The surface this nanobody covers on MoaD, a protein from Pedobacter, is a patch of largely hydrophobic strands bordered by a loop carrying an aspartate and a glutamine. The structures and outcomes described here are all computed predictions, plausible but untested by experiment.

Target sequence: MKVEILLFGRLTEILGSTHLLLEGLADTNAVCCHLEEQFPDLKQVKYKVAVDQLIIHGNKRLTDGMTVALMPPFSGG

Starting nanobody: QLQLVESGGGLVQAGGSMRLSCAASRNADIIEVGWHRQAPGKQRELVAKIVLGRPSYADSVKGRFTISRDNTKNTVYLQMNSLKVEDTAVYYCAALFKDEGQFYWGQGTQVTVSS

In silico complex, binder last:
């Protein structure tokens, strides 16, 4: 199972990329934990999570081909 | 303010075709764009998307719908062929732009497929 990760704003500087392809992660909490372990500076930045263009507020299970976006929290909605 | 405007919806008979358009109000680099639909009493669902230039589709529309992009006009299209009554919904476009940290959503366009 593969999931595309899109990164925006200062998150691209922390992770050194505008996008990543990750495998073997079952939900959005796992994605965030994985990235925060790989890139500790990410723990110091607030960010929002969206799945397939819909902002989520909890943990969402992932299926193959979903796109997860991590975005700075600068505007509502 | 950047806005997305959908057009091209309407009434069509089952088996017919229709093309939806989604235009940005100004030039901007689109990283992710998608078409979603919401039928009465149902949750909004992703229909098709382009992410980093690669299109992909929900299983329910594969082979019938095609998403494409015209970079010169900041416009994204959804070509819908072999339409079925269950395709009836309000169709929304949504986009995420390169230097933005927010999604932009259109107001929606009604597609009604009659038997």
């Amino acid at each position: 199972m593969k999931v595309e990760i899109l990164l925006f704003g200062r998150l691209t500087e922390i992770l050194g990329s505008t996008h990543l392809l990750l495998e073997g992660l079952a939900d959005t909490n796992a994605v965030c934990c994985h990235l925060e372990e790989q890139f500790p500076d990410l723990k110091q930045v607030k960010y929002k999570v969206a799945v397939d263009q819909l902002i989520i507020h909890g943990n969402k299970r992932l299926t193959d081909g979903m796109t997860v976006a991590l975005m700075p929290p600068f505007s509502g909605g | 303010q950047l806005q997305l405007v959908e057009s091209g919806g309407g009434l069509v008979q089952a088996g017919g075709s229709m093309r939806l358009s989604c235009a940005a109000s100004r030039n901007a680099d689109i990283i992710e764009v998608g078409w979603h639909r919401q039928a009465p009493g149902k949750q909004r669902e992703l229909v098709a998307k382009i992410v980093l230039g690669r299109p992909s589709y929900a299983d329910s529309v594969k082979g019938r719908f095609t998403i494409s992009r015209d970079n010169t006009k900041n416009t994204v299209y959804l070509q819908m062929n072999s339409l079925k009554v269950e395709d009836t919904a309000v169709y929304y476009c949504a986009a995420l732009f390169k230097d933005e940290g927010q999604f932009y959503w259109g107001q929606g366009t009604q597609v009604t497929v009659s038997s």

Numbering is sequential along each chain, with no antibody scheme. At the outset, the binder's Ile31, Leu96 and Phe103 cover the hydrophobic area around target Phe8 and Met71. Its Lys49 and Arg54 form salt bridges with target Asp52 and Glu4, respectively, and several side chains surround target Gln53. Each step modifies the incumbent, the best design so far.

The first step changes glutamate 100 to aspartate in the binder's CDR3, and computed binding goes down. Glu100 only grazes target Phe8, and the shorter acid leaves the binder without a reliable pose. So faint a contact hardly explains the loss, and the starting design stays.

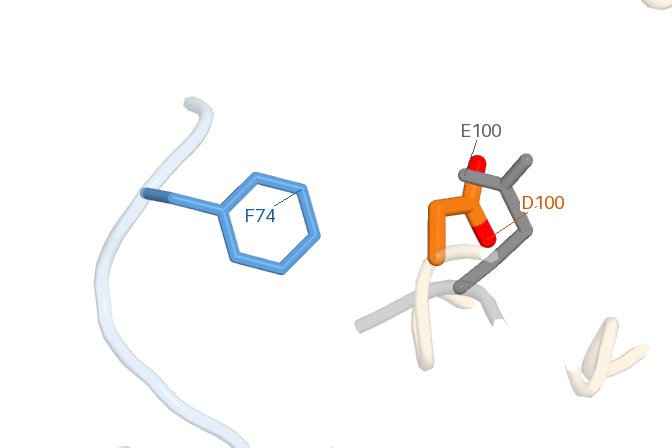
Glutamate 100 to aspartate is overlaid on the earlier pose near target Phe74, with the old side chain gray, the new one orange and the target blue. These views use one predicted model apiece and draw its polar contacts as dashes; the description keeps to bonds found in a majority of the models.

Next come glutamate 32 to histidine in CDR1 and phenylalanine 103 to isoleucine in CDR3. The pair comes out far ahead in the prediction and becomes the incumbent. His32 keeps the contacts with target Leu6, Gln53 and Thr67, adds a backbone hydrogen bond to Gln53, and rests against Asp52, which probably repelled the glutamate. Ile103 holds target Gln53 and Met71 but gives up Ala50, while binder Leu52 gains target Glu4. This step alone cannot divide the credit.

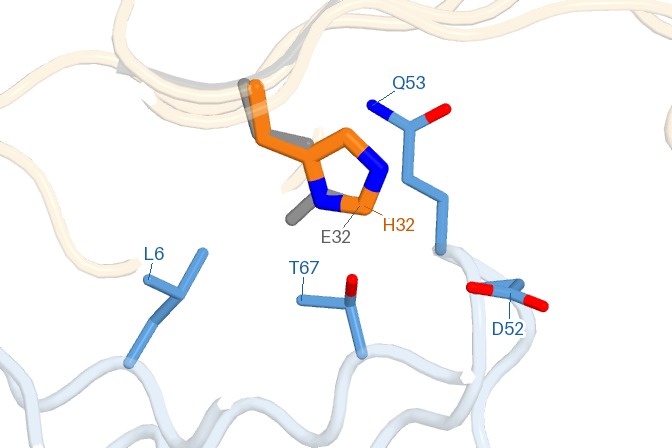
Glutamate 32 to histidine is shown with target Leu6, Asp52, Gln53 and Thr67.

Changing tyrosine 104 to lysine in CDR3 lowers computed binding, so the tyrosine stays. Neither residue touches the target consistently, and the contacts offer no explanation.

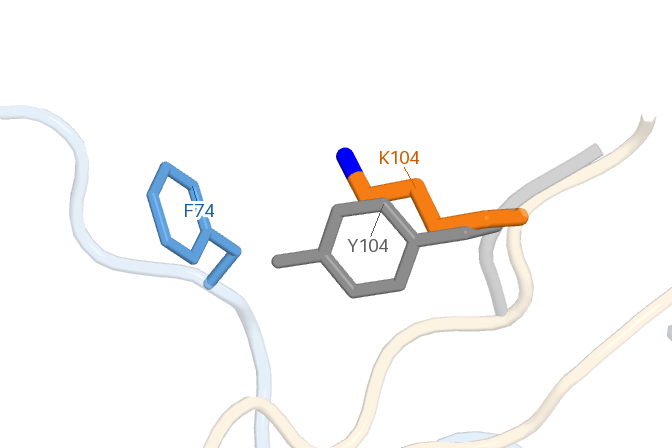
Tyrosine 104 to lysine is shown with target Phe74.

With histidine 32 to leucine, the prediction is about level, and histidine is retained. Leucine preserves the contacts with target Leu6, Gln53 and Thr67 and the backbone hydrogen bond, but misses Asp52, and binder Val51 loses target Thr67. Apparently an uncharged aliphatic side chain can serve here as well as the histidine ring.

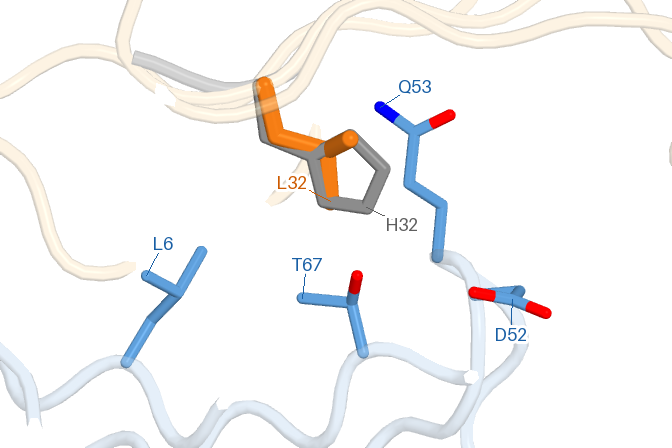
Histidine 32 to leucine appears among target Leu6, Asp52, Gln53 and Thr67.

Two CDR1 substitutions, alanine 28 to leucine and histidine 32 to tyrosine, come out behind in the prediction and are dropped. Position 28 has no lasting target contact in either form. Tyr32 keeps the histidine's partners and adds a hydrogen bond to target Asp52, but binder Val51 and Leu52 lose target Thr67 and Glu4. The larger ring may be nudging CDR2 away, though Leu28 could also contribute.

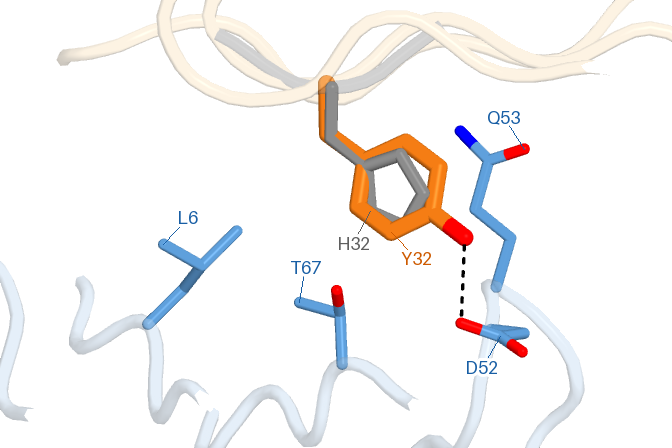
Histidine 32 to tyrosine is drawn beside target Leu6, Asp52, Gln53 and Thr67.

Combining histidine 32 to leucine with isoleucine 103 to phenylalanine sends computed binding sharply down, and the incumbent stands. No dependable pose emerges to show what becomes of the contacts around target Gln53 and Met71. Since Leu32 alone is neutral, the comparison points to position 103: at least alongside Leu32, isoleucine suits this site much better than the bulkier aromatic ring.

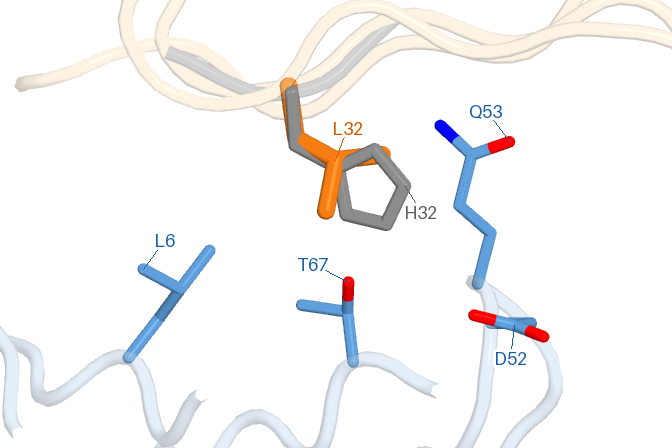
Histidine 32 to leucine, one of the paired substitutions, is shown with target Leu6, Asp52, Gln53 and Thr67.

Histidine 32 to asparagine, together with alanine 94 to leucine in CDR3, falls far behind in the prediction and is set aside. Asn32 hydrogen-bonds to target Gln53 but loses Asp52 and Thr67. Leu94 reaches target Leu54 while giving up the alanine's backbone hydrogen bond to Gln53, and binder Trp105 loses its own contact with Leu54. Despite some new contacts elsewhere, the added bulk may disturb the fit around this loop.

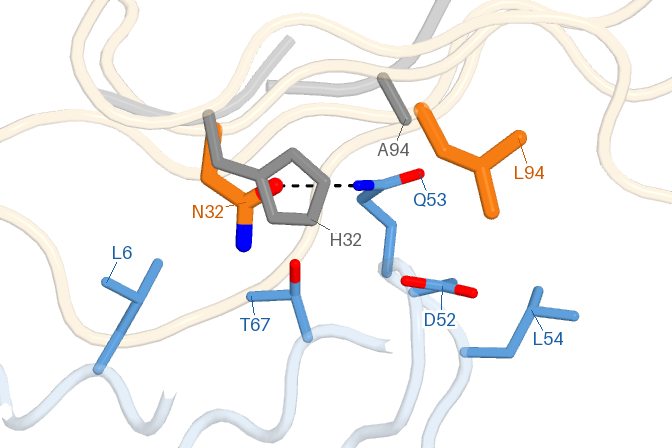
Histidine 32 to asparagine and alanine 94 to leucine appear with target Leu6, Asp52, Gln53, Leu54 and Thr67.

Changing glycine 101 to alanine in CDR3 raises computed binding, making a new incumbent. Glycine only brushes target Phe8, Met71 and Pro72, whereas alanine settles against Phe8 and Met71. Its methyl group plausibly fills a small hydrophobic gap and may also steady the loop.

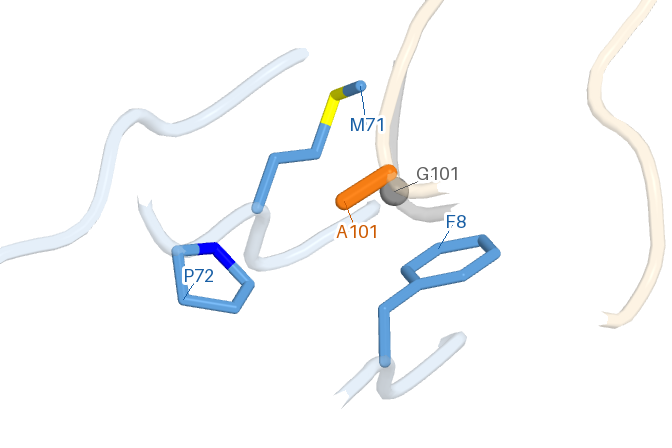
Glycine 101 to alanine is shown with target Phe8, Met71 and Pro72.

The next step joins histidine 32 to methionine with glutamate 100 to aspartate. Computed binding goes up, and both are carried forward. Flexible, uncharged Met32 touches target Leu6, Asp52, Gln53 and Thr67, though without the histidine's backbone hydrogen bond. Position 100 trades packing against target Phe74 for glancing contact with Phe8 and Ser75, and binder Ile31 shifts from target Phe8 to Leu6. Asp100 alone was unfavorable earlier, so methionine is the likelier contributor, but the background has changed.

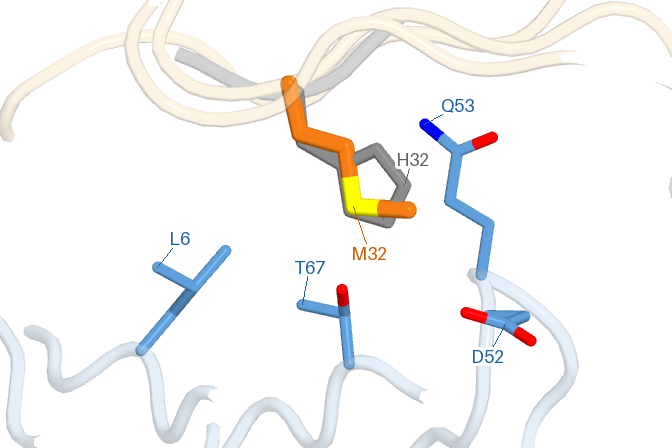
Histidine 32 to methionine is drawn among target Leu6, Asp52, Gln53 and Thr67.

Isoleucine 31 to valine in CDR1, with isoleucine 103 to threonine, comes out far behind in the prediction, and neither is kept. Val31 touches target Phe8 instead of Leu6. Thr103 hydrogen-bonds to the backbone of target Gln53 and Ile55 and meets Leu54, but abandons the isoleucine's packing against Gln53, Ile55 and Met71. Binder Gly34 also loses its backbone bond to Gln53. The new polar bonds may be poor compensation for lost hydrophobic cover.

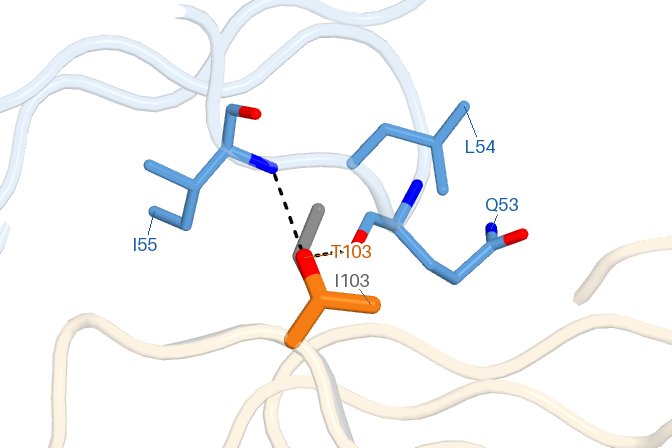
Isoleucine 103 to threonine is shown with target Gln53, Leu54 and Ile55, the old binder overlaid on the new pose.

With alanine 94 to tyrosine and isoleucine 103 to tyrosine, computed binding drops steeply, and the incumbent holds. Both original residues meet target Gln53, and the variant cannot be placed with confidence. Two large rings probably overcrowd that spot.

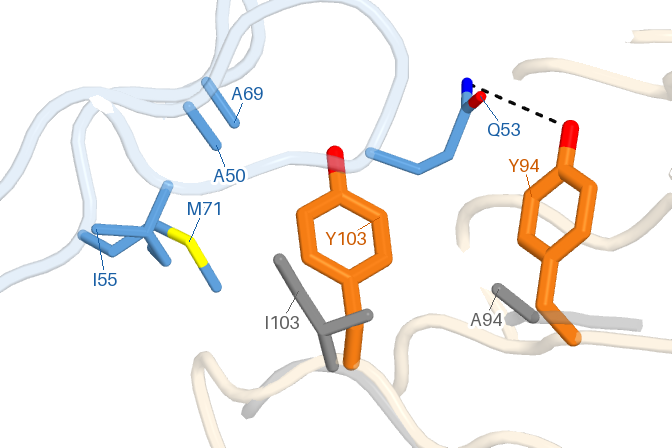
Alanine 94 to tyrosine and isoleucine 103 to tyrosine appear with target Ala50, Gln53, Ile55, Ala69 and Met71.

Lysine 49 to asparagine, in CDR2, lands far behind in the prediction and is discarded. The lysine makes a salt bridge with target Asp52 and hydrogen bonds to Thr67 and the Gly65 backbone. Asparagine yields no trustworthy pose, presumably because it lacks both the charge and the reach for that network.

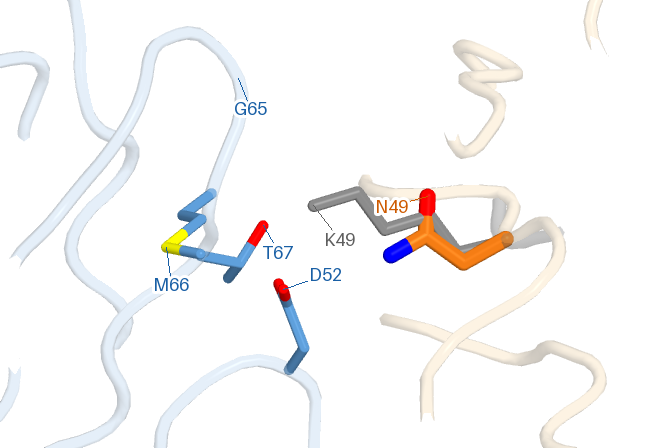
Lysine 49 to asparagine is shown with target Asp52, Gly65, Met66 and Thr67.

Pairing glycine 34 to serine in CDR1 with lysine 49 to arginine takes computed binding far down, leaving the incumbent in place. The pose again becomes uncertain. Arginine keeps the charge, but its broad tip may not fit the lysine's site, while serine adds a side chain where the binder's backbone bonds to target Gln53. Either could be responsible.

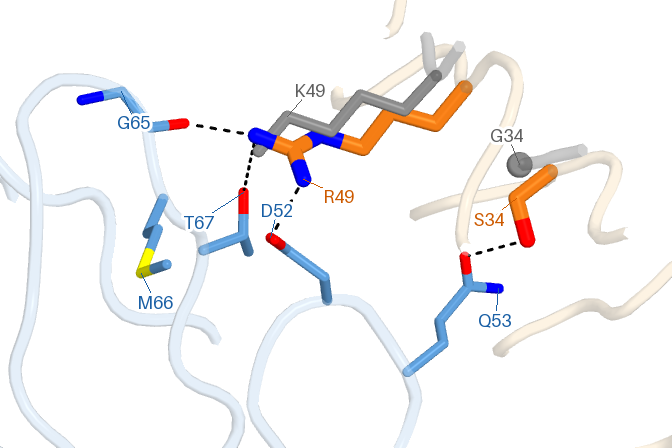
Glycine 34 to serine and lysine 49 to arginine appear with target Asp52, Gln53, Gly65, Met66 and Thr67.

Lysine 49 to tryptophan plus aspartate 100 to isoleucine trails by a wide margin in the prediction and is not kept. No reliable pose results. Asp100 only skims target Phe8 and Ser75, so losing the lysine's polar network is the more likely cause.

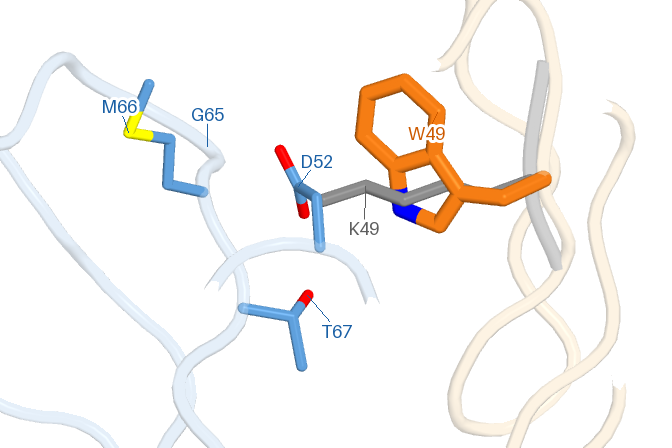
Lysine 49 to tryptophan is overlaid on the earlier pose beside target Asp52, Gly65, Met66 and Thr67.

After methionine 32 to phenylalanine and, in CDR3, leucine 96 to tyrosine, computed binding goes down and the incumbent remains. Phe32 keeps the methionine's partners and adds a backbone hydrogen bond to target Gln53. Tyr96 extends beyond target Phe8 to Leu6, Gln53, Ala69 and Met71. Yet binder Gly34 loses its bond to Gln53, suggesting that the rings gain contact at the expense of fit.

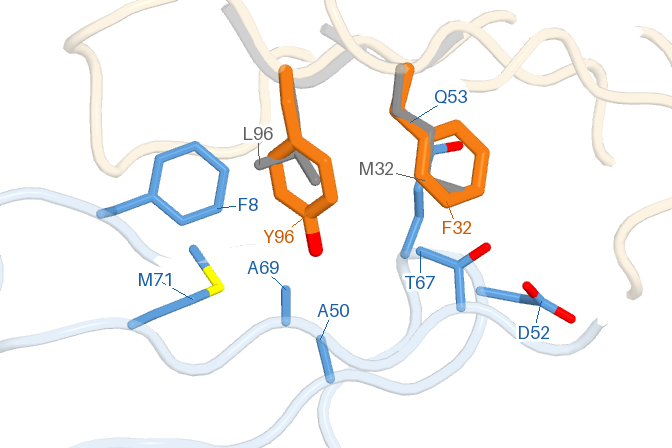
Methionine 32 to phenylalanine and leucine 96 to tyrosine are drawn with target residues including Phe8, Asp52, Gln53 and Met71.

Leucine 52 to isoleucine in CDR2, with leucine 96 to methionine, leaves computed binding essentially unchanged, so both leucines stay. Ile52 keeps target His19 and exchanges Glu4 for Leu6. Met96 keeps target Phe8 and adds Ala69 and Met71. Both sites seem to tolerate similar hydrophobic residues, although opposing effects could be cancelling.

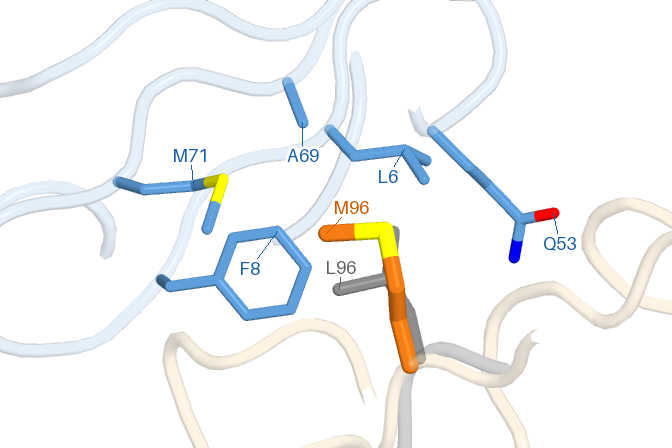
Leucine 96 to methionine is shown with target Leu6, Phe8, Gln53, Ala69 and Met71.

Methionine 32 to isoleucine, with phenylalanine 97 to valine in CDR3, comes out far behind in the prediction and is dropped. Ile32 holds target Leu6 and Gln53 but misses Asp52 and Thr67, while position 97 only grazes target Phe8 either way. Binder Ile31, Leu52 and Ala101 lose target Leu6, Glu4 and Phe8, respectively. Branching near the backbone at 32, or weaker support for CDR3, might cause this wider loosening.

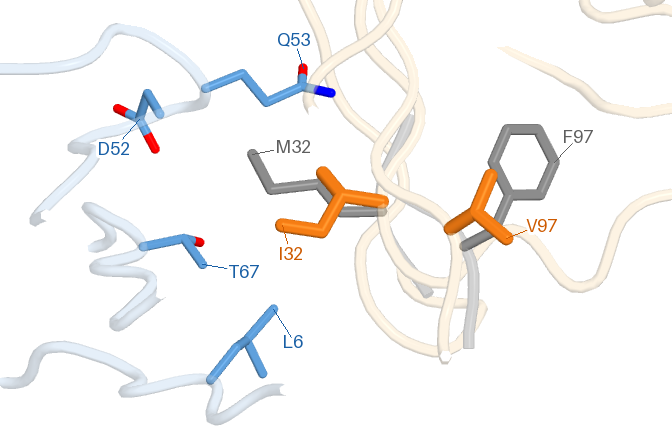
Methionine 32 to isoleucine and phenylalanine 97 to valine appear with target Leu6, Asp52, Gln53 and Thr67.

The best design overall carries glutamate 32 to methionine, glutamate 100 to aspartate, glycine 101 to alanine and phenylalanine 103 to isoleucine. It finishes far ahead of the start in the prediction, with a confidently modelled interface.

Final nanobody: QLQLVESGGGLVQAGGSMRLSCAASRNADIIMVGWHRQAPGKQRELVAKIVLGRPSYADSVKGRFTISRDNTKNTVYLQMNSLKVEDTAVYYCAALFKDDAQIYWGQGTQVTVSS

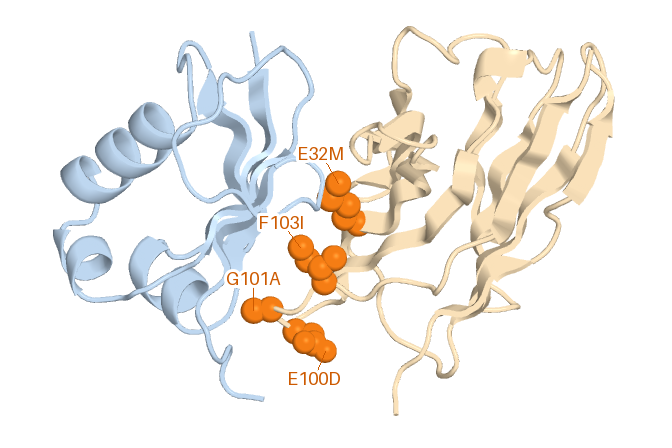
The final complex has the target in pale blue, the binder in pale orange and the substituted side chains as orange spheres.

Against this target, the predictions favor compact hydrophobic cover for Phe8 and Met71: alanine at binder position 101, isoleucine at 103, and leucine or perhaps methionine at 96. At 32 they favor an uncharged side chain spanning target Leu6, Gln53 and Thr67, with methionine in the best design and histidine or leucine also workable. On the polar side, they favor keeping binder Lys49 against target Asp52, Gly65 and Thr67. The best design also retains Arg54 opposite target Glu4, and holds target Gln53 through His36 and the backbones of small residues at 34 and 94.

The predictions argue against replacing Lys49 and, with less certainty because those substitutions came in pairs, against an acid facing target Asp52, bulk at binder position 94, and aromatic or polar residues at 103. Extra contacts seem to count for little when they unsettle the fit around the target's Asp52 and Gln53.